Redesigning a minibinder for an OST-HTH/LOTUS domain-containing protein

The target is the OST-HTH/LOTUS domain-containing protein of Dysgonomonas macrotermitis.

Target sequence: MDLLNSKNIDVFCIVSSDSDYTPLAQRIREEGVTVIGYGESKTPVAFVNSCKKFIFSDQEPEKNPKSEKGDTPAVLLQKEAELFDKAYESAADGKEEVTLSQIGMAMKKIKPKFKTGRYGCKTLGAIYEKLDKYEVIQTGQKGIYSVVRKKQSQ

Starting binder: GKYVLLIAFKSEEEKERYVAAAREARGEGVEIYELSEKTVLVVMDSLKELNRFLRIYQRVSGIPVPPLDN

Modelled complex:
């Protein structure tokens, strides 16, 4: 604890088998320090989300060596949809509508090397149009801004 | 700046094996703190040292912890 206040820390790495370090990771992130985690797939999502990068030690990256066959951008988007949920909710901060620019800034914090091309899209807007949970709305008559909101089916 | 590694072990025995190996490998500027029966904190000066102490953890635990690239 005093370590955070007295040291210039570049990276704080947390290795946990079964402990929830969410409050610690959040506190370290509040100090502007990069938090990286290693843990099992059962690690609480809140802890995983508190880390800039999290590496799952019990998931073989190649345990399923044929996992990339049929790994189309569309399939990948569905498997990684949670990433976009986190970016939206981080940017929204309780608001209903969020600009794509605000989501982009939040995404850069969550995954600094994020690239839309991984999902077969040229823009964040195109990605959110493919996610059933969201709709993209052009604001203004000249289409200067696009906002994202959750669909209201009711 | 500093690089910090916090490890929560499954058992005190695993922690003690790690601490013994880490103290043997400790270079200048490396600080090792036993925070609890199952928790160790290692403070280091570089990413190279961080990866070295992660490798020690992999050796002791058998759990894969790939090195960080940056």
């Amino acid at each position: 604890m005093d370590l955070l206040n007295s040291k210039n820390i570049d990276v704080f790495c947390i290795v946990s088998s079964d402990s929830d370090y969410t409050p610690l990771a959040q506190r370290i992130r509040e100090e502007g320090v990069t938090v990286i985690g290693y843990g099992e797939s059962k690690t609480p999502v809140a802890f995983v989300n508190s880390c800039k990068k999290f590496i799952f030690s019990d998931q073989e990256p190649e345990k399923n060596p044929k996992s990339e066959k049929g790994d189309t951008p569309a399939v990948l988007l569905q498997k990684e949809a949670e990433l976009f949920d986190k970016a939206y909710e981080s940017a929204a901060d309780g608001k209903e509508e969020v600009t794509l620019s605000q989501i982009g800034m939040a995404m850069k914090k969550i995954k600094p090397k994020f690239k839309t091309g991984r999902y077969g899209c040229k823009t964040l807007g195109a990605i959110y149009e493919k996610l059933d949970k969201y709709e993209v709305i052009q604001t203004g008559q000249k289409g200067i801004y696009s906002v994202v909101r959750k669909k209201q089916s009711q | 700046g500093k690089y910090v590694l916090l490890i929560a072990f499954k058992s005190e025995e695993e922690k003690e094996r790690y601490v013994a190996a880490a103290r043997e490998a400790r270079g200048e500027g490396v600080e090792i703190y036993e925070l609890s029966e199952k928790t160790v904190l290692v403070v280091m000066d570089s990413l190279k040292e961080l990866n070295r102490f992660l490798r020690i953890y992999q050796r002791v635990s058998g759990i894969p912890v790939p090195p960080l690239d940056n």

All structures and binding changes described here are computed predictions, not laboratory measurements.

What do K2->R and P64->Y do? In the binder's first strand, K2 pairs backbones with target N8 and D10 and rests against I9. The binder's loop residue P64 only grazes target S57.

Result: Predicted binding holds steady, and the parent sequence stays. R2 keeps the backbone bonds but sits near the like-charged target K7, while Y64 gains no real contact.

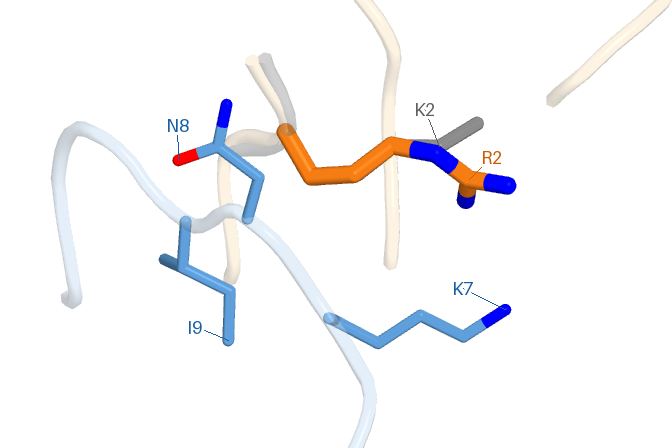
K2->R beside target K7, N8 and I9, with the old side chain gray, the new one orange and target residues blue. These views use one predicted model apiece and draw its polar contacts as dashes; only those that persist from model to model count as bonds in the text.

What if P64->Y comes with I63->R? Binder I63, in the same loop, brushes target S17 and S57.

Result: Computed binding barely moves, so neither is kept. R63 forms a salt bridge with target E40, and Y64 meets target I55, S57 and Q59, but binder L6 loses target I14. New contacts need not add up to a gain.

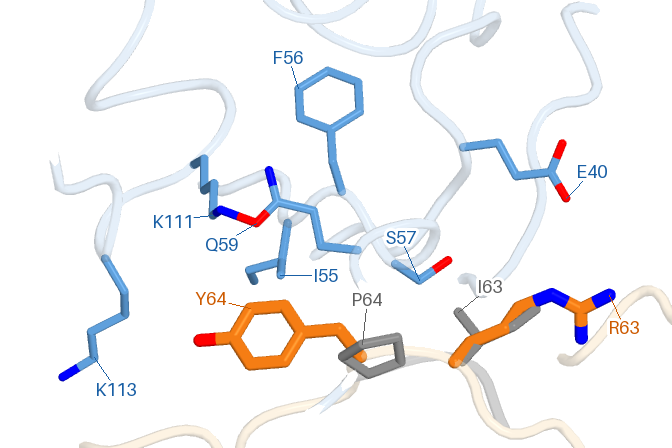
I63->R and P64->Y near target E40, I55, S57 and Q59, with the old binder overlaid on the new pose.

How about E31->D with V65->L? E31, in the binder's second strand, has no steady target partner, and loop residue V65 leans on target Y38.

Result: There is no clear predicted change. D31 still lacks a partner, and L65 meets the same tyrosine.

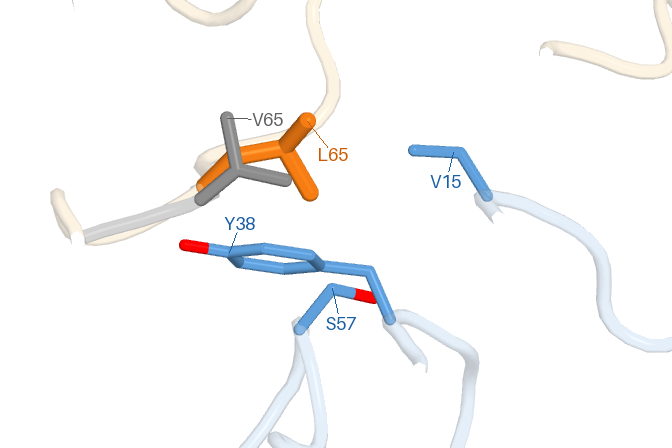
V65->L among target V15, Y38 and S57.

Do K2->I and V65->Y, at positions touching target I9 and Y38 respectively, make a difference?

Result: This candidate is predicted to match the parent sequence. I2 adds contact with target K7 and Y65 stays on target Y38, but binder L6 and P66 each lose some packing.

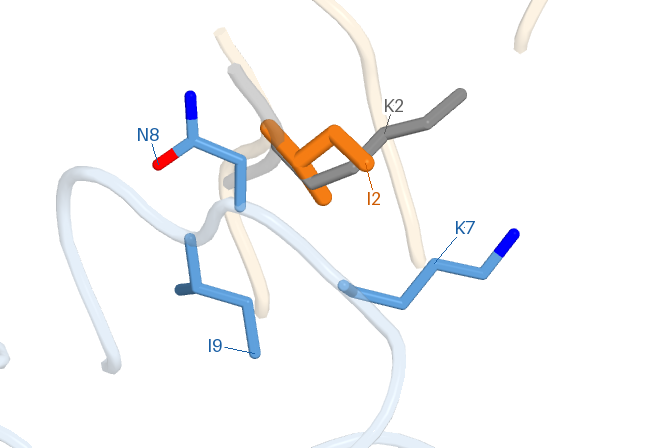
K2->I beside target K7, N8 and I9.

What happens when L41->R accompanies P64->Y? L41, in the binder's third strand, only skims target L3 and F12, as P64 does target S57.

Result: Predicted binding is stronger, and this candidate becomes the parent sequence. R41 packs against target L3, and Y64 against target P61. Since earlier candidates with Y64 show no gain, R41 is the likelier contributor, perhaps because its long side chain reaches the leucine better.

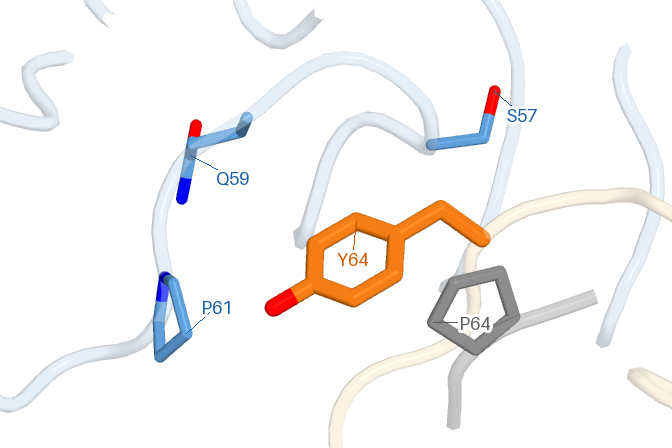
P64->Y near target S57, Q59 and P61.

What of G1->R with V43->Y? The backbone of binder G1 hydrogen-bonds to target D10, and V43, in the third strand, touches target L3.

Result: Computed binding stays level, and neither is kept. Y43 also reaches target K7 and I9, but R1 loses the hydrogen bond and binder V4 loses target L3, so the changes may cancel.

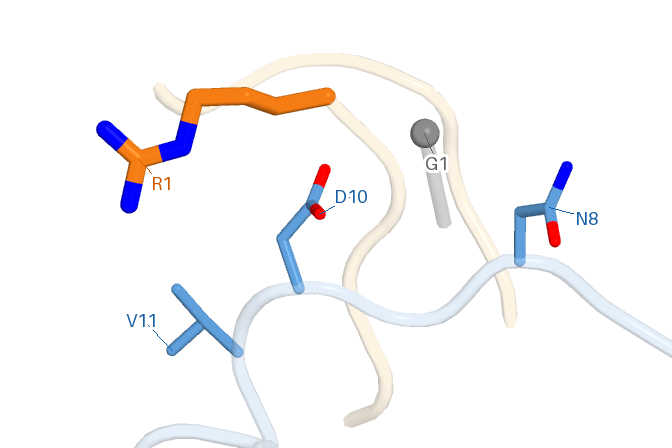
G1->R beside target N8, D10 and V11.

How does K2->R fare with L6->G? Both sit in the binder's first strand, where K2 touches target I9, and L6 lies against target F12 and Y21 while pairing backbones with C13 and V15.

Result: Computed binding goes down. G6 keeps the backbone bonds but has no side chain to cover the aromatic rings. That lost packing, along with glycine's flexibility, is the probable cause.

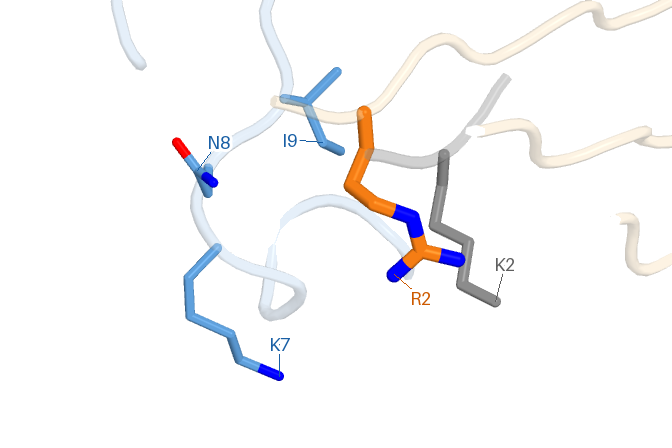
K2->R with target K7, N8 and I9.

What follows from L5->K and P66->M? First-strand L5 touches target C13. Loop residue P66 sits against target Y38 and I55, with a backbone hydrogen bond to the tyrosine.

Result: The pair brings a predicted loss. K5 contacts target C13 and V15, putting a charge by nonpolar side chains, and M66 keeps the hydrogen bond but stops packing against target Y38. Either could be responsible.

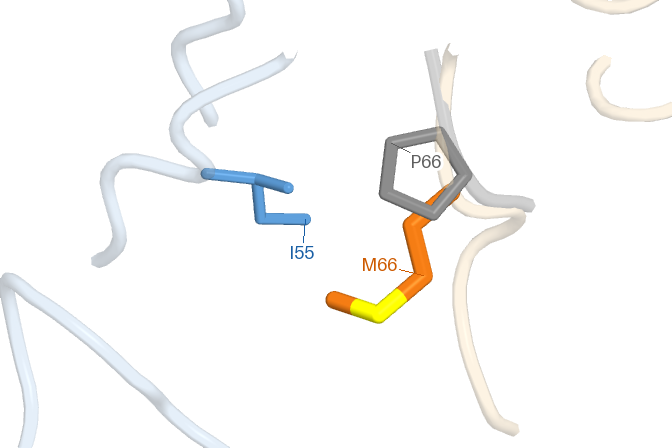
P66->M by target I55, with the old binder overlaid on the new pose.

Do G1->A and L68->V, near the binder's ends, matter? G1 bonds to target D10, and loop residue L68 covers target I36 and Y38.

Result: Predicted binding is about the same, and the parent sequence stands. A1 loses the bond and V68 touches only target I36, suggesting that the lost contacts are dispensable.

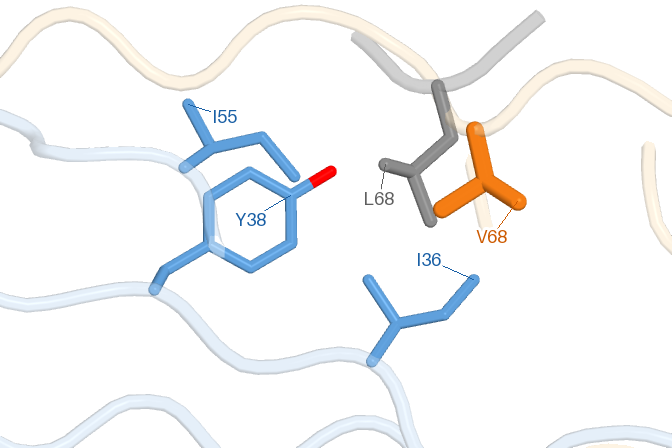
L68->V near target I36, Y38 and I55.

What about V4->T and A8->L in the first strand? V4 nestles among target L3, I9 and F12, and A8 faces target Y21.

Result: Predicted binding is far weaker. The backbone pairing survives and L8 still meets target Y21, but T4 loses target L3 and I9. Threonine may be too polar for this greasy patch, leucine too bulky for alanine's place, or both.

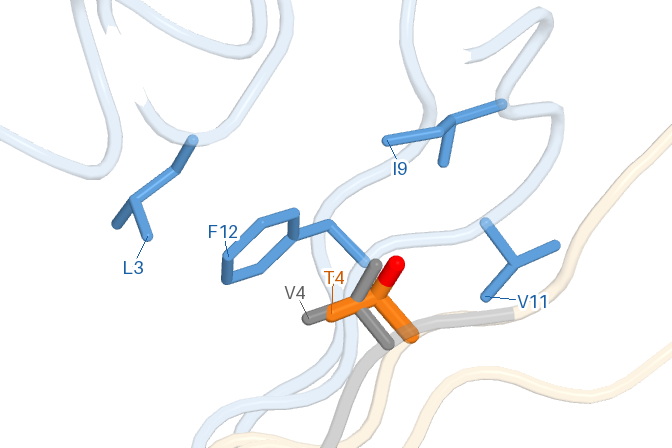
V4->T among target L3, I9, V11 and F12.

Where do K2->L and Y64->T lead? The side chain of K2 touches target I9, and that of Y64 touches target P61.

Result: Computed binding is essentially unchanged, and neither is adopted. L2 adds contact with target K7, while T64 merely grazes target S57. The tyrosine seems to contribute little here.

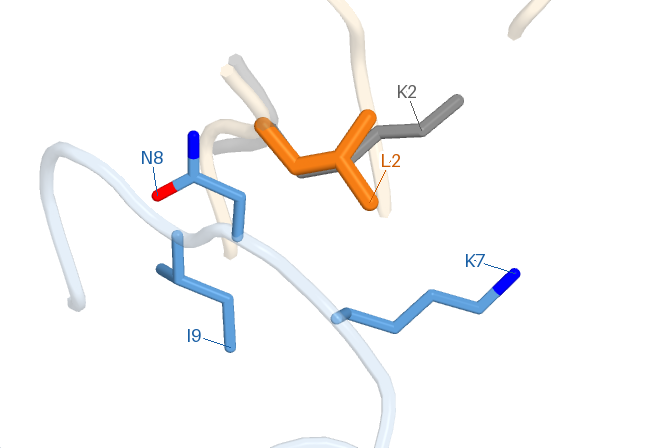
K2->L beside target K7, N8 and I9.

How do L5->E and A8->V affect the first strand? L5 packs against target C13, and A8 against target Y21.

Result: This is a predicted loss. E5 hardly reaches target C13, while V8 touches target S16 and Y21. As with lysine, a charge at position 5 probably suits this nonpolar surface poorly, though extra bulk at position 8 may also cost something.

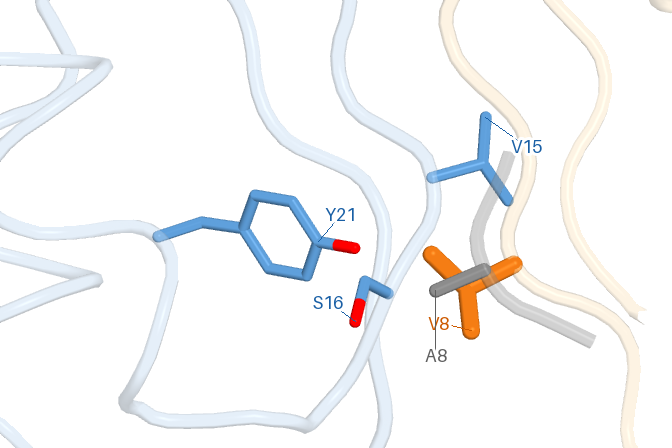
A8->V near target V15, S16 and Y21.

What if G1->K is paired with the reversal R41->L? G1 bonds to target D10, and R41 rests on target L3.

Result: Computed binding drops. K1 trades the hydrogen bond for packing against target D10, and L41 again only skims target L3 and F12. Other mutations at position 1 are tolerated, which points to the loss of R41.

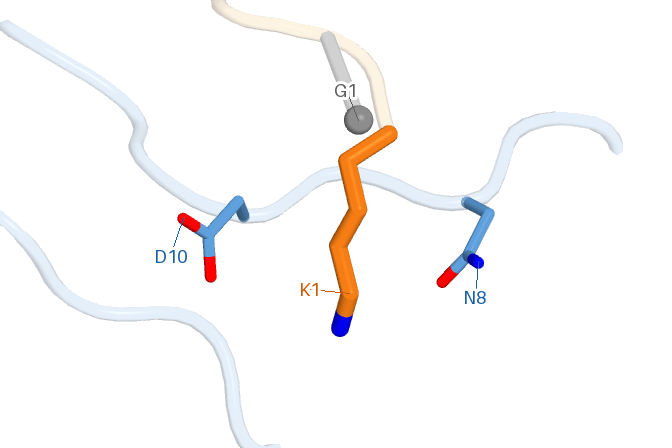
G1->K beside target N8 and D10.

What do the loop mutations I63->R and V65->L do together? In the parent sequence, I63 now touches target S57, and V65 still touches target Y38.

Result: Computed binding goes up, making this the new parent sequence. R63 hydrogen-bonds to target S57 and the S16 backbone and lies against S17, while L65 stays on target Y38. Arginine plausibly suits these polar serines better than isoleucine does. Each mutation appears earlier without a gain, so the benefit may depend on the combination or on R41.

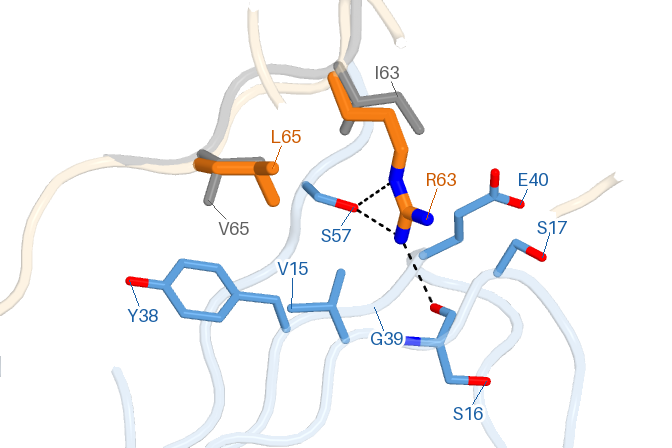
I63->R and V65->L near target S16, S17, Y38 and S57, with the old binder overlaid on the new pose.

How does this binder take K2->R with S61->T? K2 now touches target I9 and the like-charged K7. S61, in the binder's second helix, has no steady target contact.

Result: Predicted binding is weaker. R2 shifts from target K7 to N8, and T61 still has no partner. Binder L6 and Y64 lose packing against target I14 and S57 respectively, while binder L65 gains target V15. These contacts do not clearly explain the loss.

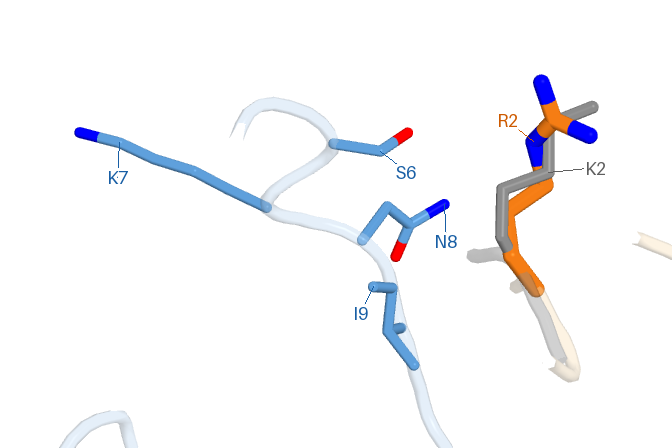
K2->R near target S6, K7, N8 and I9.

And K2->R with E37->R? K2 again starts against target K7 and I9, while binder loop residue E37 makes no lasting contact.

Result: Predicted binding is much the same, so neither is kept. R2 leaves target K7, and R37 finds no partner. Separating those like charges apparently offers little.

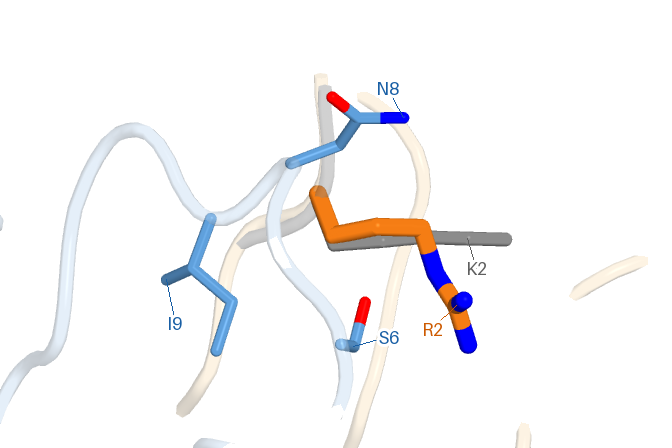
K2->R near target S6, N8 and I9, with the old binder overlaid on the new pose.

The best design carries L41->R, I63->R, P64->Y and V65->L, and its predicted binding is far stronger than the starting binder's.

Final binder: GKYVLLIAFKSEEEKERYVAAAREARGEGVEIYELSEKTVRVVMDSLKELNRFLRIYQRVSGRYLPPLDN

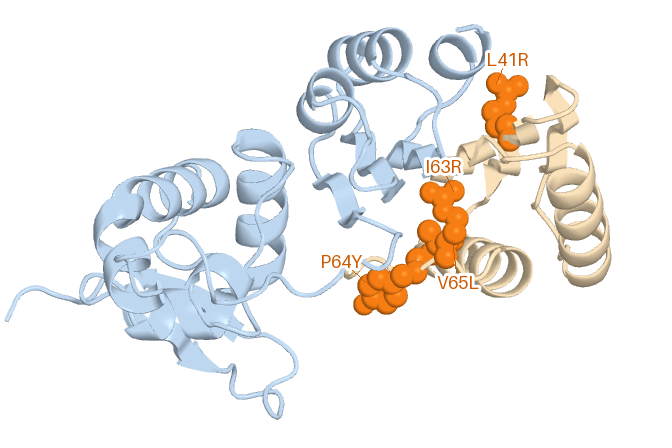
The final complex, with the target pale blue, the binder pale orange and the mutated side chains as orange spheres.

The predictions favor a binder whose first strand pairs backbones with the target from N8 to V15. Along that strand they favor nonpolar side chains: V4 against target L3, I9 and F12, L5 against target C13, L6 against target F12, I14 and Y21, and a small A8. Candidates that add polarity at 4, add charge at 5, remove the side chain at 6 or enlarge 8 all lose predicted binding, although each mutation is tested only in a pair.

Beyond the strand, the predictions favor a long arginine at binder position 41 reaching target L3, and another at 63 hydrogen-bonding to the target's serines. Nonpolar L65 and P66 cover target Y38, and the proline appears worth keeping. Binder positions 1, 2 and 64 accept varied side chains with little sign of a preference.